User: The target is Activator of Hsp90 ATPase 1 family protein, from Actinomycetes.
Target sequence: MHPFVLADRTRRLPPPLTVVWADLVAPRSTGVRSWLHLLPDEIAPQVISMREPGLGEAGLGEAALGDAGVGEIVWTSLWPARPDLVVLIEVAARGAETALRFRLESPVAVDDPSAVGHYRRRLNEVFFRDLRATYGQ
Starting nanobody: QVQLVESGGGLVQPGGSLRLSCAASGFTLKYYIVNWYRQVPGQGLEWVTSILPDGSTKYADSVKGRFTVSRDNPKSTVSLQMNSLKPEDTGVYYCMAMIPARRDYGHWGQGTQVTVSS

Here is the predicted structure of the unmutated complex.
């Protein structure tokens, strides 16, 4: 059975891949990384898998960023009510910039459009507002 | 050739206990996240509990303190101990194993019926 895709968004971030990758893999349990601004009803995700950007390896999922040099990270859910949701993150170089794709998946159907809309908005904010802000204005 | 099979369901009185098992064959379970869902006929699947490869666990509020999930990686099994069972726990229980980084979401059991009734 295929998972249900609740969100799938790709945007460019200004810095090179190595910089974005370092920010995504930094430990969260120590409090060293502060760019991740969680809402009161959210929990810090765990990194449950990662594959460093490298030559010739395929990306997660349907190869949306292409095959070469893609870094991949899988996070657990931010939402205590749905800890079975999974956030897949791909990053790849785009010139001097980085393409970042996030994809939110559920093993089961989610029949609540308001919740799905909220999840989508929050992940956009996490990656394309909060993470982006670390790279300057 | 790859299978995931639930067992241990049955009929039990309120306040009773059951232990469900989720056994994998044809693959090693130690790298998998294992989720338990339950379903009442005519309704969607309800997430019950998860156990991650590192042994960390998460529980739905409705089962916290009553259910305990554990894994035995050498035996490729995950167990769900259900105590203090209530009529609202009645349903078909499914285990599901996944490795999202490998796009592996394909291992669902066929379910085991749990009925809590006097």
């Amino acid at each position: 059975m295929h998972p249900f895709v609740l969100a799938d968004r790709t945007r460019r971030l200004p810095p090179p891949l190595t910089v974005v990758w370092a920010d995504l893999v930094a430990p969260r349990s120590t409090g060293v990384r502060s760019w991740l601004h969680l809402l009161p009803d959210e929990i810090a995700p765990q990194v449950i898998s990662m594959r460093e950007p490298g030559l010739g390896e395929a990306g997660l999922g349907e190869a949306a960023l292409g095959d070469a040099g893609v870094g991949e990270i899988v996070w657990t859910s931010l939402w205590p009510a749905r800890p079975d949701l999974v956030v897949l993150i791909e990053v790849a170089a785009r010139g001097a910039e980085t393409a970042l794709r996030f994809r939110l998946e559920s093993p089961v159907a989610v029949d609540d459009p308001s919740a799905v809309g909220h999840y989508r908005r929050r992940l956009n904010e996490v990656f394309f507002r909060d993470l982006r802000a670390t790279y300057g204005q | 050739q790859v299978q995931l099979v639930e067992s241990g369901g049955g009929l039990v009185q309120p306040g009773g206990s059951l232990r469900l098992s989720c056994a994998a064959s044809g693959f090693t379970l130690k790298y998998y996240i294992v989720n338990w869902y339950r379903q009442v006929p005519g309704q969607g699947l309800e997430w019950v509990t998860s156990i991650l490869p590192d042994g960390s666990t998460k529980y739905a509020d409705s089962v916290k303190g009553r259910f305990t999930v554990s894994r035995d990686n050498p035996k490729s099994t995950v167990s769900l101990q259900m105590n203090s069972l209530k009529p609202e726990d009645t349903g078909v229980y499914y285990c599901m194993a996944m490795i999202p980084a490998r796009r592996d979401y394909g291992h669902w059991g066929q379910g085991t019926q749990v009925t809590v009734s006097s």
Everything here, structures and effects on binding alike, comes from a model's predictions; nothing has been measured in an assay. Counting residues sequentially along each chain, what does Ile33→Pro in CDR1 do?

Advisor: The mutation is predicted to be strongly advantageous, so Pro33 enters the working design. Ile33 only grazes the target's Ile48, whereas Pro33 packs against it. The whole nanobody also shifts: its Asn35 now packs on target Asp84, Tyr37 reaches target Pro107 and Ser50 meets target Pro83. In exchange, the binder's Pro100 leaves target Val86, and Arg103 gives up its salt bridge with target Glu105. Both Ile and Pro are nonpolar, so the gain probably owes more to the resettled pose than to the new side chain's character alone.

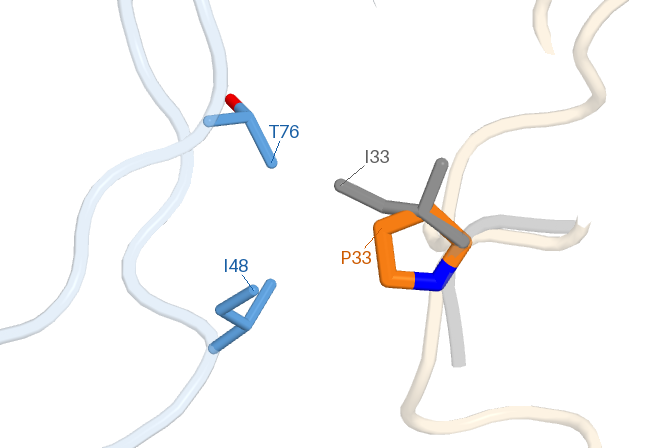
Ile33→Pro, with the old side chain in gray, the new one in orange and target residues Ile48 and Thr76 in blue. Each close-up shows one of several predicted models, with close polar atoms joined by dashes; some don't hold up in repeat predictions, and the text doesn't count them.

User: CDR2 has a proline of its own, Pro53, beside target residues Gln46 and Ile48. What about Pro53→Asn?

Advisor: This mutant underperforms the working design in silico, and Pro53 stays. Pro53 makes only slight contact with Gln46 and Ile48. Asn53 looks better on paper, since it packs on Gln46 and hydrogen-bonds to it, while the binder's Met98 picks up Ile48. The contacts therefore don't explain the predicted loss. An added hydrogen bond is no guarantee of stronger predicted binding.

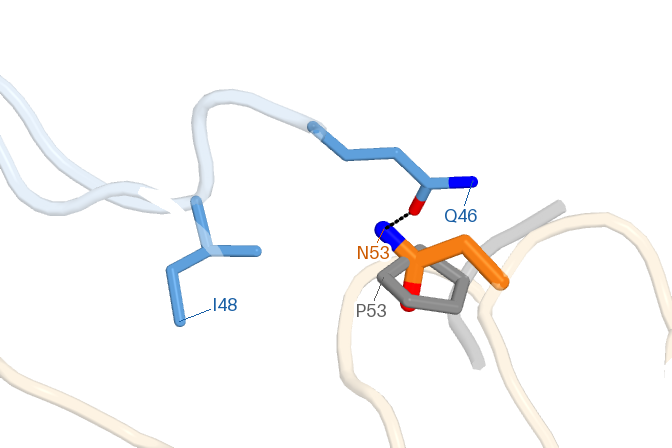
Pro53→Asn, shown with target residues Gln46 and Ile48.

User: Now a triple mutant: Tyr32→Phe/Asn35→Ala in and beside the CDR1 region, with Asp54→Gly in CDR2. Asp54 sits over target Gln46. How does it compare?

Advisor: Together, the three mutations are predicted to be severely damaging, and none is kept. In the working design, Asp54 packs on Gln46 and hydrogen-bonds to it through both its side chain and its backbone. Asn35 packs on target Asp84, and Tyr32 lightly touches target Ile48. For the mutant, the model can't settle on a reliable binding pose, so there are no new contacts to read. Gly54 has no side chain to offer the polar Gln46, which may contribute, but the triple can't separate that from the other two changes.

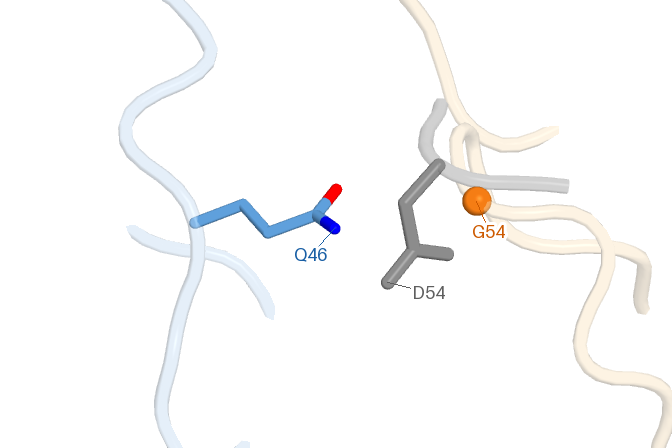
Asp54→Gly, shown with target residue Gln46.

User: Ser56, also in CDR2, lies at the margin of the same glutamine. Does Ser56→Thr matter?

Advisor: It is predicted to be tolerated, with essentially no change, so the working design keeps Ser56. The serine barely meets target Gln46, and Thr56 has no lasting contact with the target at all. Serine and threonine are both small and carry a hydroxyl, and with so little contact at stake, a neutral prediction is unsurprising.

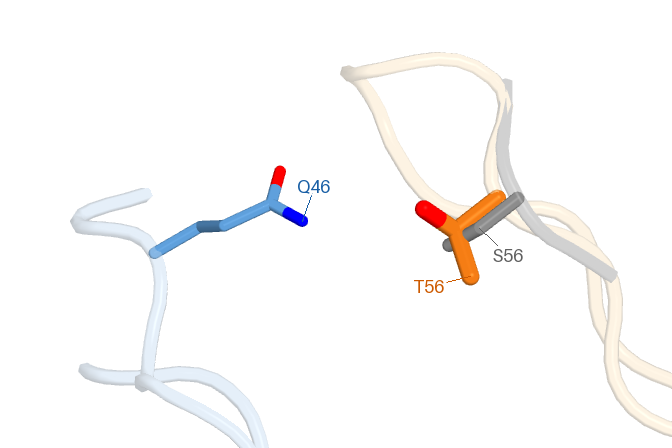
Ser56→Thr, shown with target residue Gln46.

User: Turn to CDR3, with Asp104→Ile/Tyr105→Phe/Gly106→Tyr. Tyr105 is the residue already holding target Glu105. What happens when all three change?

Advisor: The triple mutant outperforms the working design in silico by a clear margin, and all three mutations are carried forward. Before, Tyr105 packs on target Pro3, Val86 and Glu105 and hydrogen-bonds to Glu105, while Asp104 and Gly106 have no steady contact. Afterwards, Ile104 packs on target Val74 and Leu88. Tyr106 takes over the hydrogen bond to Glu105 and packs on Pro3 and Pro107, leaving Phe105 without a stable partner. Asn35 and Tyr37 each lose a contact, with Asp84 and Pro107 respectively. A likely reason for the gain is that a nonpolar side chain replaces a charged one beside Val74 and Leu88 while the tyrosine's role is preserved next door. The separate contributions remain unknown.

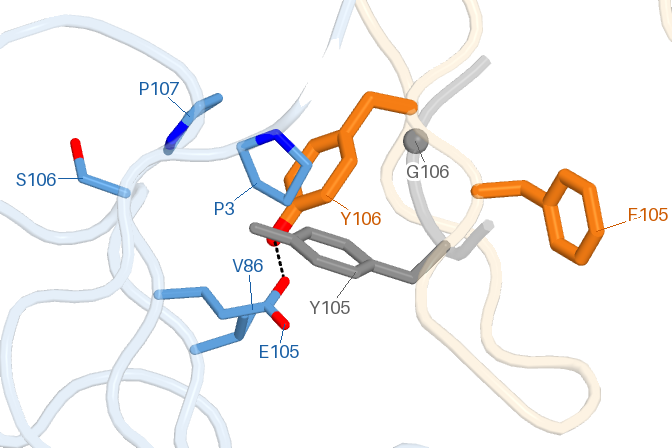
Tyr105→Phe/Gly106→Tyr, shown with target residues Pro3, Val86, Glu105, Ser106 and Pro107.

User: What if CDR2 and CDR3 change together: Pro53→Gly/Asp54→Thr/Ile104→Leu?

Advisor: That combination is predicted to be highly damaging, and the working design stands. Thr54 loses every steady contact with target Gln46, including both hydrogen bonds made by Asp54. Gly53 keeps only a faint touch on Gln46. Leu104 exchanges target Val74 and Leu88 for Val86, and the binder's Trp108 lets go of target Val108. Losing the charged, hydrogen-bonding Asp54 is a plausible contributor, but with three mutations at once the blame can't be assigned.

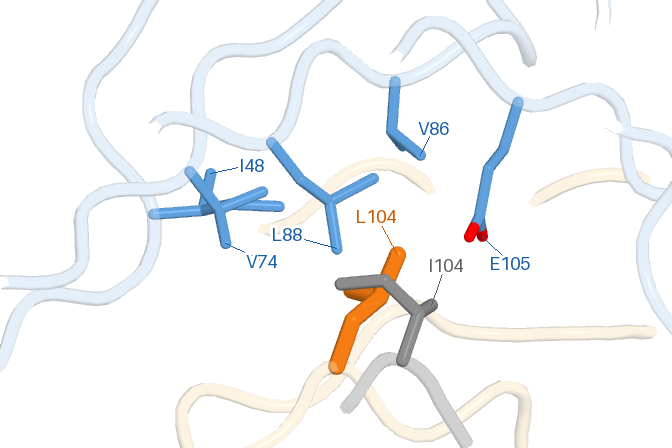
Ile104→Leu, shown with target residues Ile48, Val74, Val86, Leu88 and Glu105.

User: Another triple puts a positive charge at 104: Tyr32→Pro/Ser50→Val/Ile104→Arg. How does that fare?

Advisor: It is predicted to be about neutral, so the working design is unchanged. Arg104 gives up Ile104's packing on target Val74 and Leu88 and finds no steady replacement. Pro32 loses a slight touch on target Ile48, whereas Val50 still packs on target Pro83, as Ser50 does. The pose moves as well: binder residues Leu29 and Met98 gain Ile48, and Pro53 gains Gln46, while framework residues Tyr37, Leu45 and Trp47 lose some of their packing. These gains and losses may offset one another, so the result doesn't show that arginine alone would be harmless at 104.

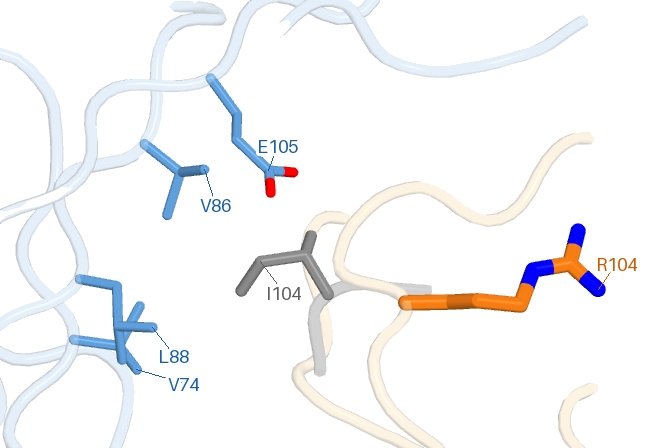
Ile104→Arg, shown with target residues Val74, Val86, Leu88 and Glu105.

User: Met98 in CDR3 packs on target Asp84 and Val86. What does Met98→Ile do?

Advisor: It is predicted to be advantageous, and Ile98 joins the working design. Ile98 keeps Val86 but drops Asp84. Around it, CDR3 rearranges: Phe105 now packs on target Val74 and Leu88, taking over from Ile104, and Tyr106 adds Val86. The binder's Arg102 also no longer sits near the target's like-charged Arg51. The improvement probably reflects this wider rearrangement, since residue 98 itself ends up with fewer partners.

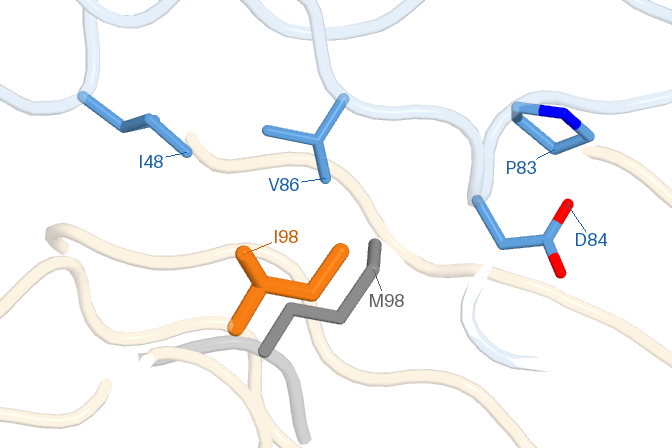
Met98→Ile, shown with target residues Ile48, Pro83, Asp84 and Val86.

User: Next, Tyr31→Gly/Leu52→Ile/Pro100→Asp. Pro100 is the CDR3 residue packed on target Ile48, Ser49 and Val74. What is the effect?

Advisor: The mutant underperforms in silico, and the working design keeps all three original residues. Asp100 gains a hydrogen bond to Ser49 but no longer packs on Ile48 or Val74. Gly31 loses a light touch on Ile48, while Ile52 packs on target Gln46, which Leu52 barely reaches. Elsewhere, Ile98 loses Val86 and Phe105 loses both Val74 and Leu88. A charged side chain suits nonpolar Ile48 and Val74 poorly, which may be part of the problem, though the other two mutations could contribute.

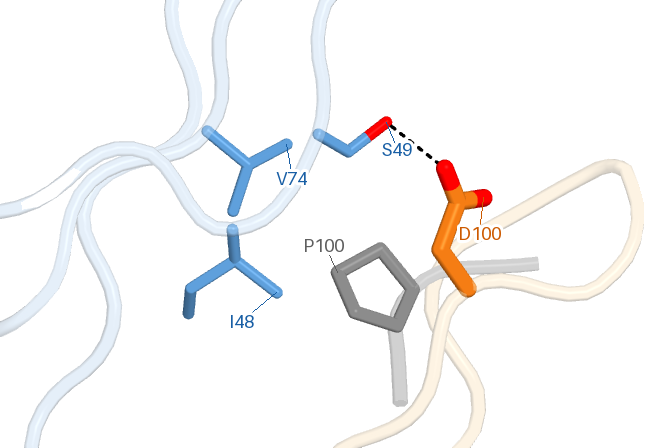
Pro100→Asp, shown with target residues Ile48, Ser49 and Val74.

User: Back at position 98, is a slightly smaller branched residue different? Consider Ile98→Val.

Advisor: It is predicted to be tolerated, roughly level with the working design, which retains Ile98. Val98 still packs on target Val86 and adds Ile48. Tyr32 and Asn35 gain contacts with Ile48 and Asp84, while Trp108 loses target Val108. Valine and isoleucine are both nonpolar and branched, which fits their similar predicted performance.

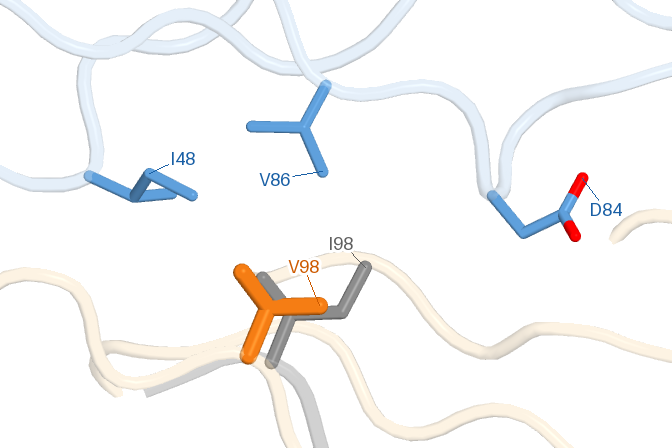
Ile98→Val, shown with target residues Ile48, Asp84 and Val86.

User: And three changes within CDR2, Ser50→Ala/Leu52→Asp/Asp54→Ser?

Advisor: Predicted binding falls sharply, so none of them is adopted. Ala50 still packs on target Pro83, so that contact is not what goes missing. Asp52 forms a hydrogen bond to target Gln46, but Ser54 only brushes the same residue, without the packing and paired hydrogen bonds of Asp54. The new acid at 52 evidently doesn't make up for the change at 54, if that is where the loss arises; the combination can't prove it.

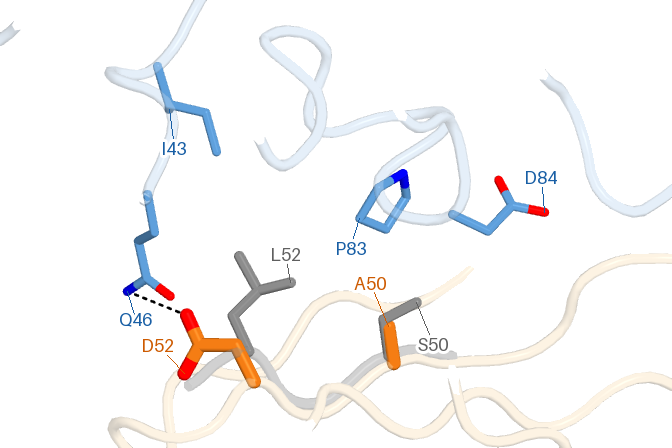
Ser50→Ala/Leu52→Asp, shown with target residues Ile43, Gln46, Pro83 and Asp84.

User: Lys58, at the end of CDR2, packs on target Pro80 and Pro83. Does it need its charge? Try Lys58→Leu.

Advisor: Apparently not: the mutation is predicted to be tolerated, with no real change, and Lys58 remains. Leu58 keeps both prolines and adds target Ile43. The lysine makes no salt bridge here, so removing its charge costs no visible contact, yet the extra nonpolar packing brings no clear predicted benefit either.

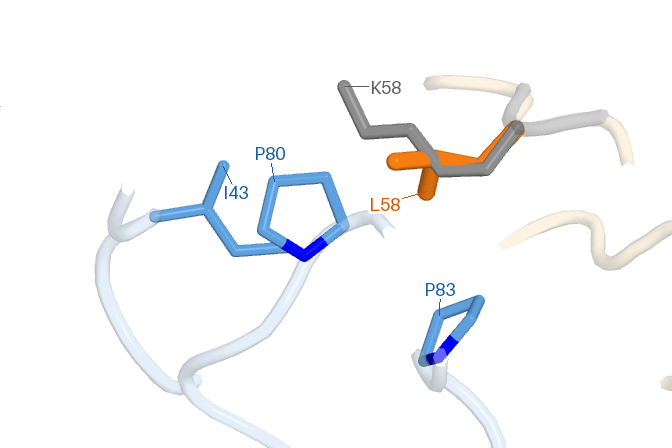
Lys58→Leu, shown with target residues Ile43, Pro80 and Pro83.

User: Tyr32→Phe appeared earlier inside a triple. What does it do alone in the current working design?

Advisor: On its own it is predicted to be neutral, and Tyr32 stays. Both side chains just touch target Ile48. Phenylalanine keeps the aromatic ring and lacks only the hydroxyl, which has no recorded bond to the target. This makes Tyr32→Phe an unlikely main cause of the earlier triple's collapse, although the background has changed since then.

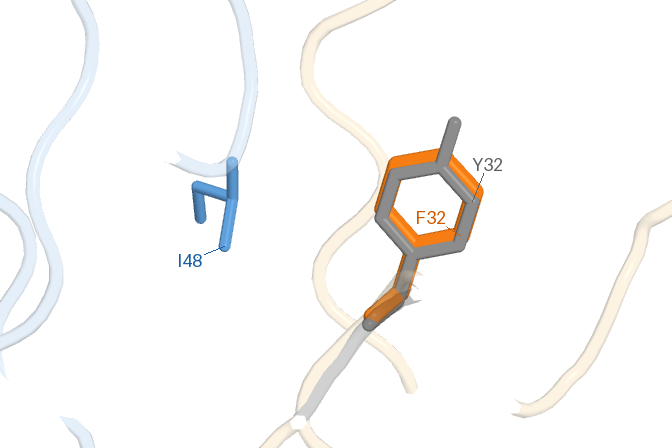
Tyr32→Phe, shown with target residue Ile48.

User: How about Tyr31→Phe/Lys58→Tyr/Phe105→Ile, spread over all three CDRs?

Advisor: The model ranks it level with the working design, so nothing is carried forward. Phe31 touches Ile48 as lightly as Tyr31 does. Tyr58 keeps target Pro80 and Pro83 and gains Ile43, whereas Ile105 loses Phe105's packing on Val74 and Leu88. The gain at 58 may balance the loss at 105, but the combined result can't confirm it.

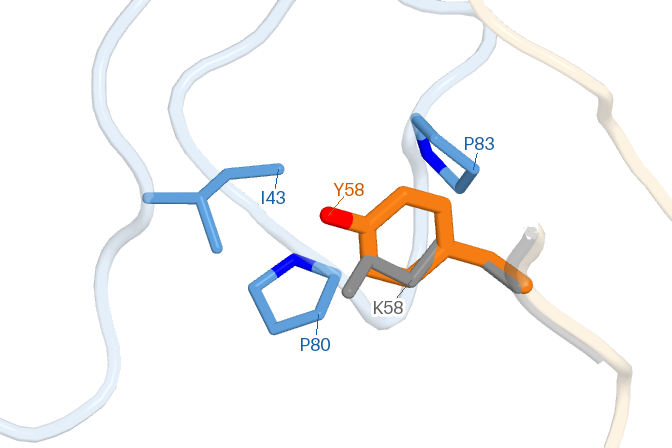
Lys58→Tyr, shown with target residues Ile43, Pro80 and Pro83.

User: Leu52 in CDR2 only skims target Ile43, Gln46 and Pro83. Would a larger aromatic help, as in Leu52→Phe?

Advisor: It is predicted to be tolerated, but no better than the working design, so Leu52 stays. Phe52 packs on target Gln46, Thr76 and Pro83, and Lys58 gains Ile43. The larger ring does reach more of the target, yet the contacts don't show why this brings no predicted advantage.

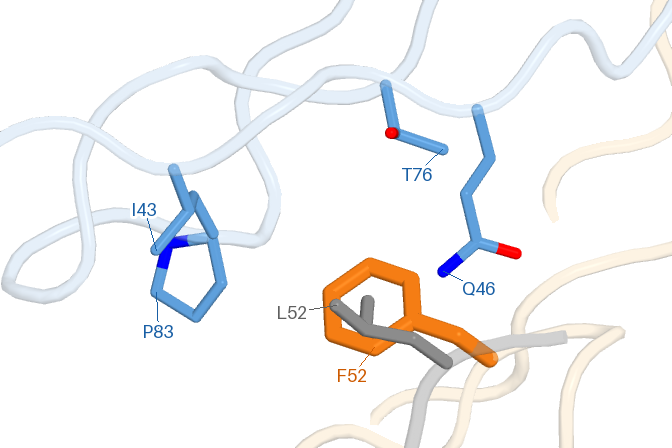
Leu52→Phe, shown with target residues Ile43, Gln46, Thr76 and Pro83.

User: Which design is best overall?

Advisor: It is the working design carrying Ile33→Pro, Met98→Ile and Asp104→Ile/Tyr105→Phe/Gly106→Tyr. It is predicted to far outperform the starting nanobody, with a confident modelled interface.
Final design: QVQLVESGGGLVQPGGSLRLSCAASGFTLKYYPVNWYRQVPGQGLEWVTSILPDGSTKYADSVKGRFTVSRDNPKSTVSLQMNSLKPEDTGVYYCMAIIPARRIFYHWGQGTQVTVSS

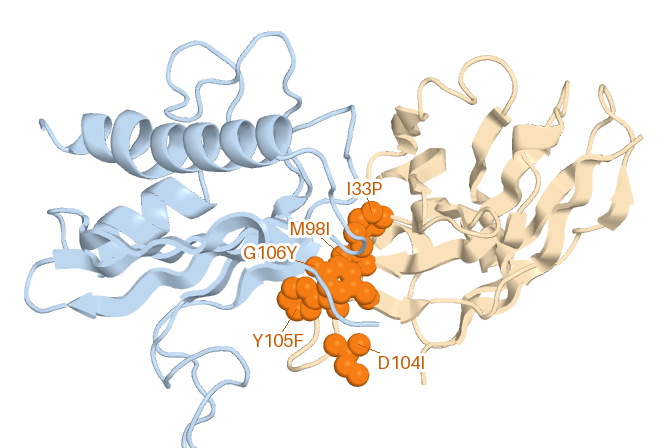
The whole final complex, with the target in pale blue, the binder in pale orange and the side chains that differ from the start as orange spheres.

User: What does this target want from a binder?

Advisor: The predictions favor nonpolar side chains against the target's Ile48, Val74, Val86 and Leu88. Pro33, Ile98, Pro100 and Phe105 supply them in the final design. Position 98 accepts Ile or Val, while Asp at 100 appears only in a weakened triple. Position 105 has some latitude, since Ile there is tolerated in combination.

Polar partners matter at two places. Asp54 holds target Gln46, and all three mutants that replace it, with Gly, Thr or Ser, fare far worse, though always alongside other mutations. Keeping it is the cautious choice. Tyr106 holds target Glu105 while packing on Pro3, Val86 and Pro107, which suits an aromatic side chain with a hydroxyl.

The framework also contributes: Tyr37, Leu45, Trp47 and Trp108 cover Met1, Pro83, Asp84 and Val108 of the target. At position 58, Lys, Leu and Tyr all pack on Pro80 and Pro83 with similar predicted results, so there is freedom there. Pro53 is best left alone, because Asn is predicted to be worse despite its new hydrogen bond. More contacts, then, do not reliably mean better predicted binding.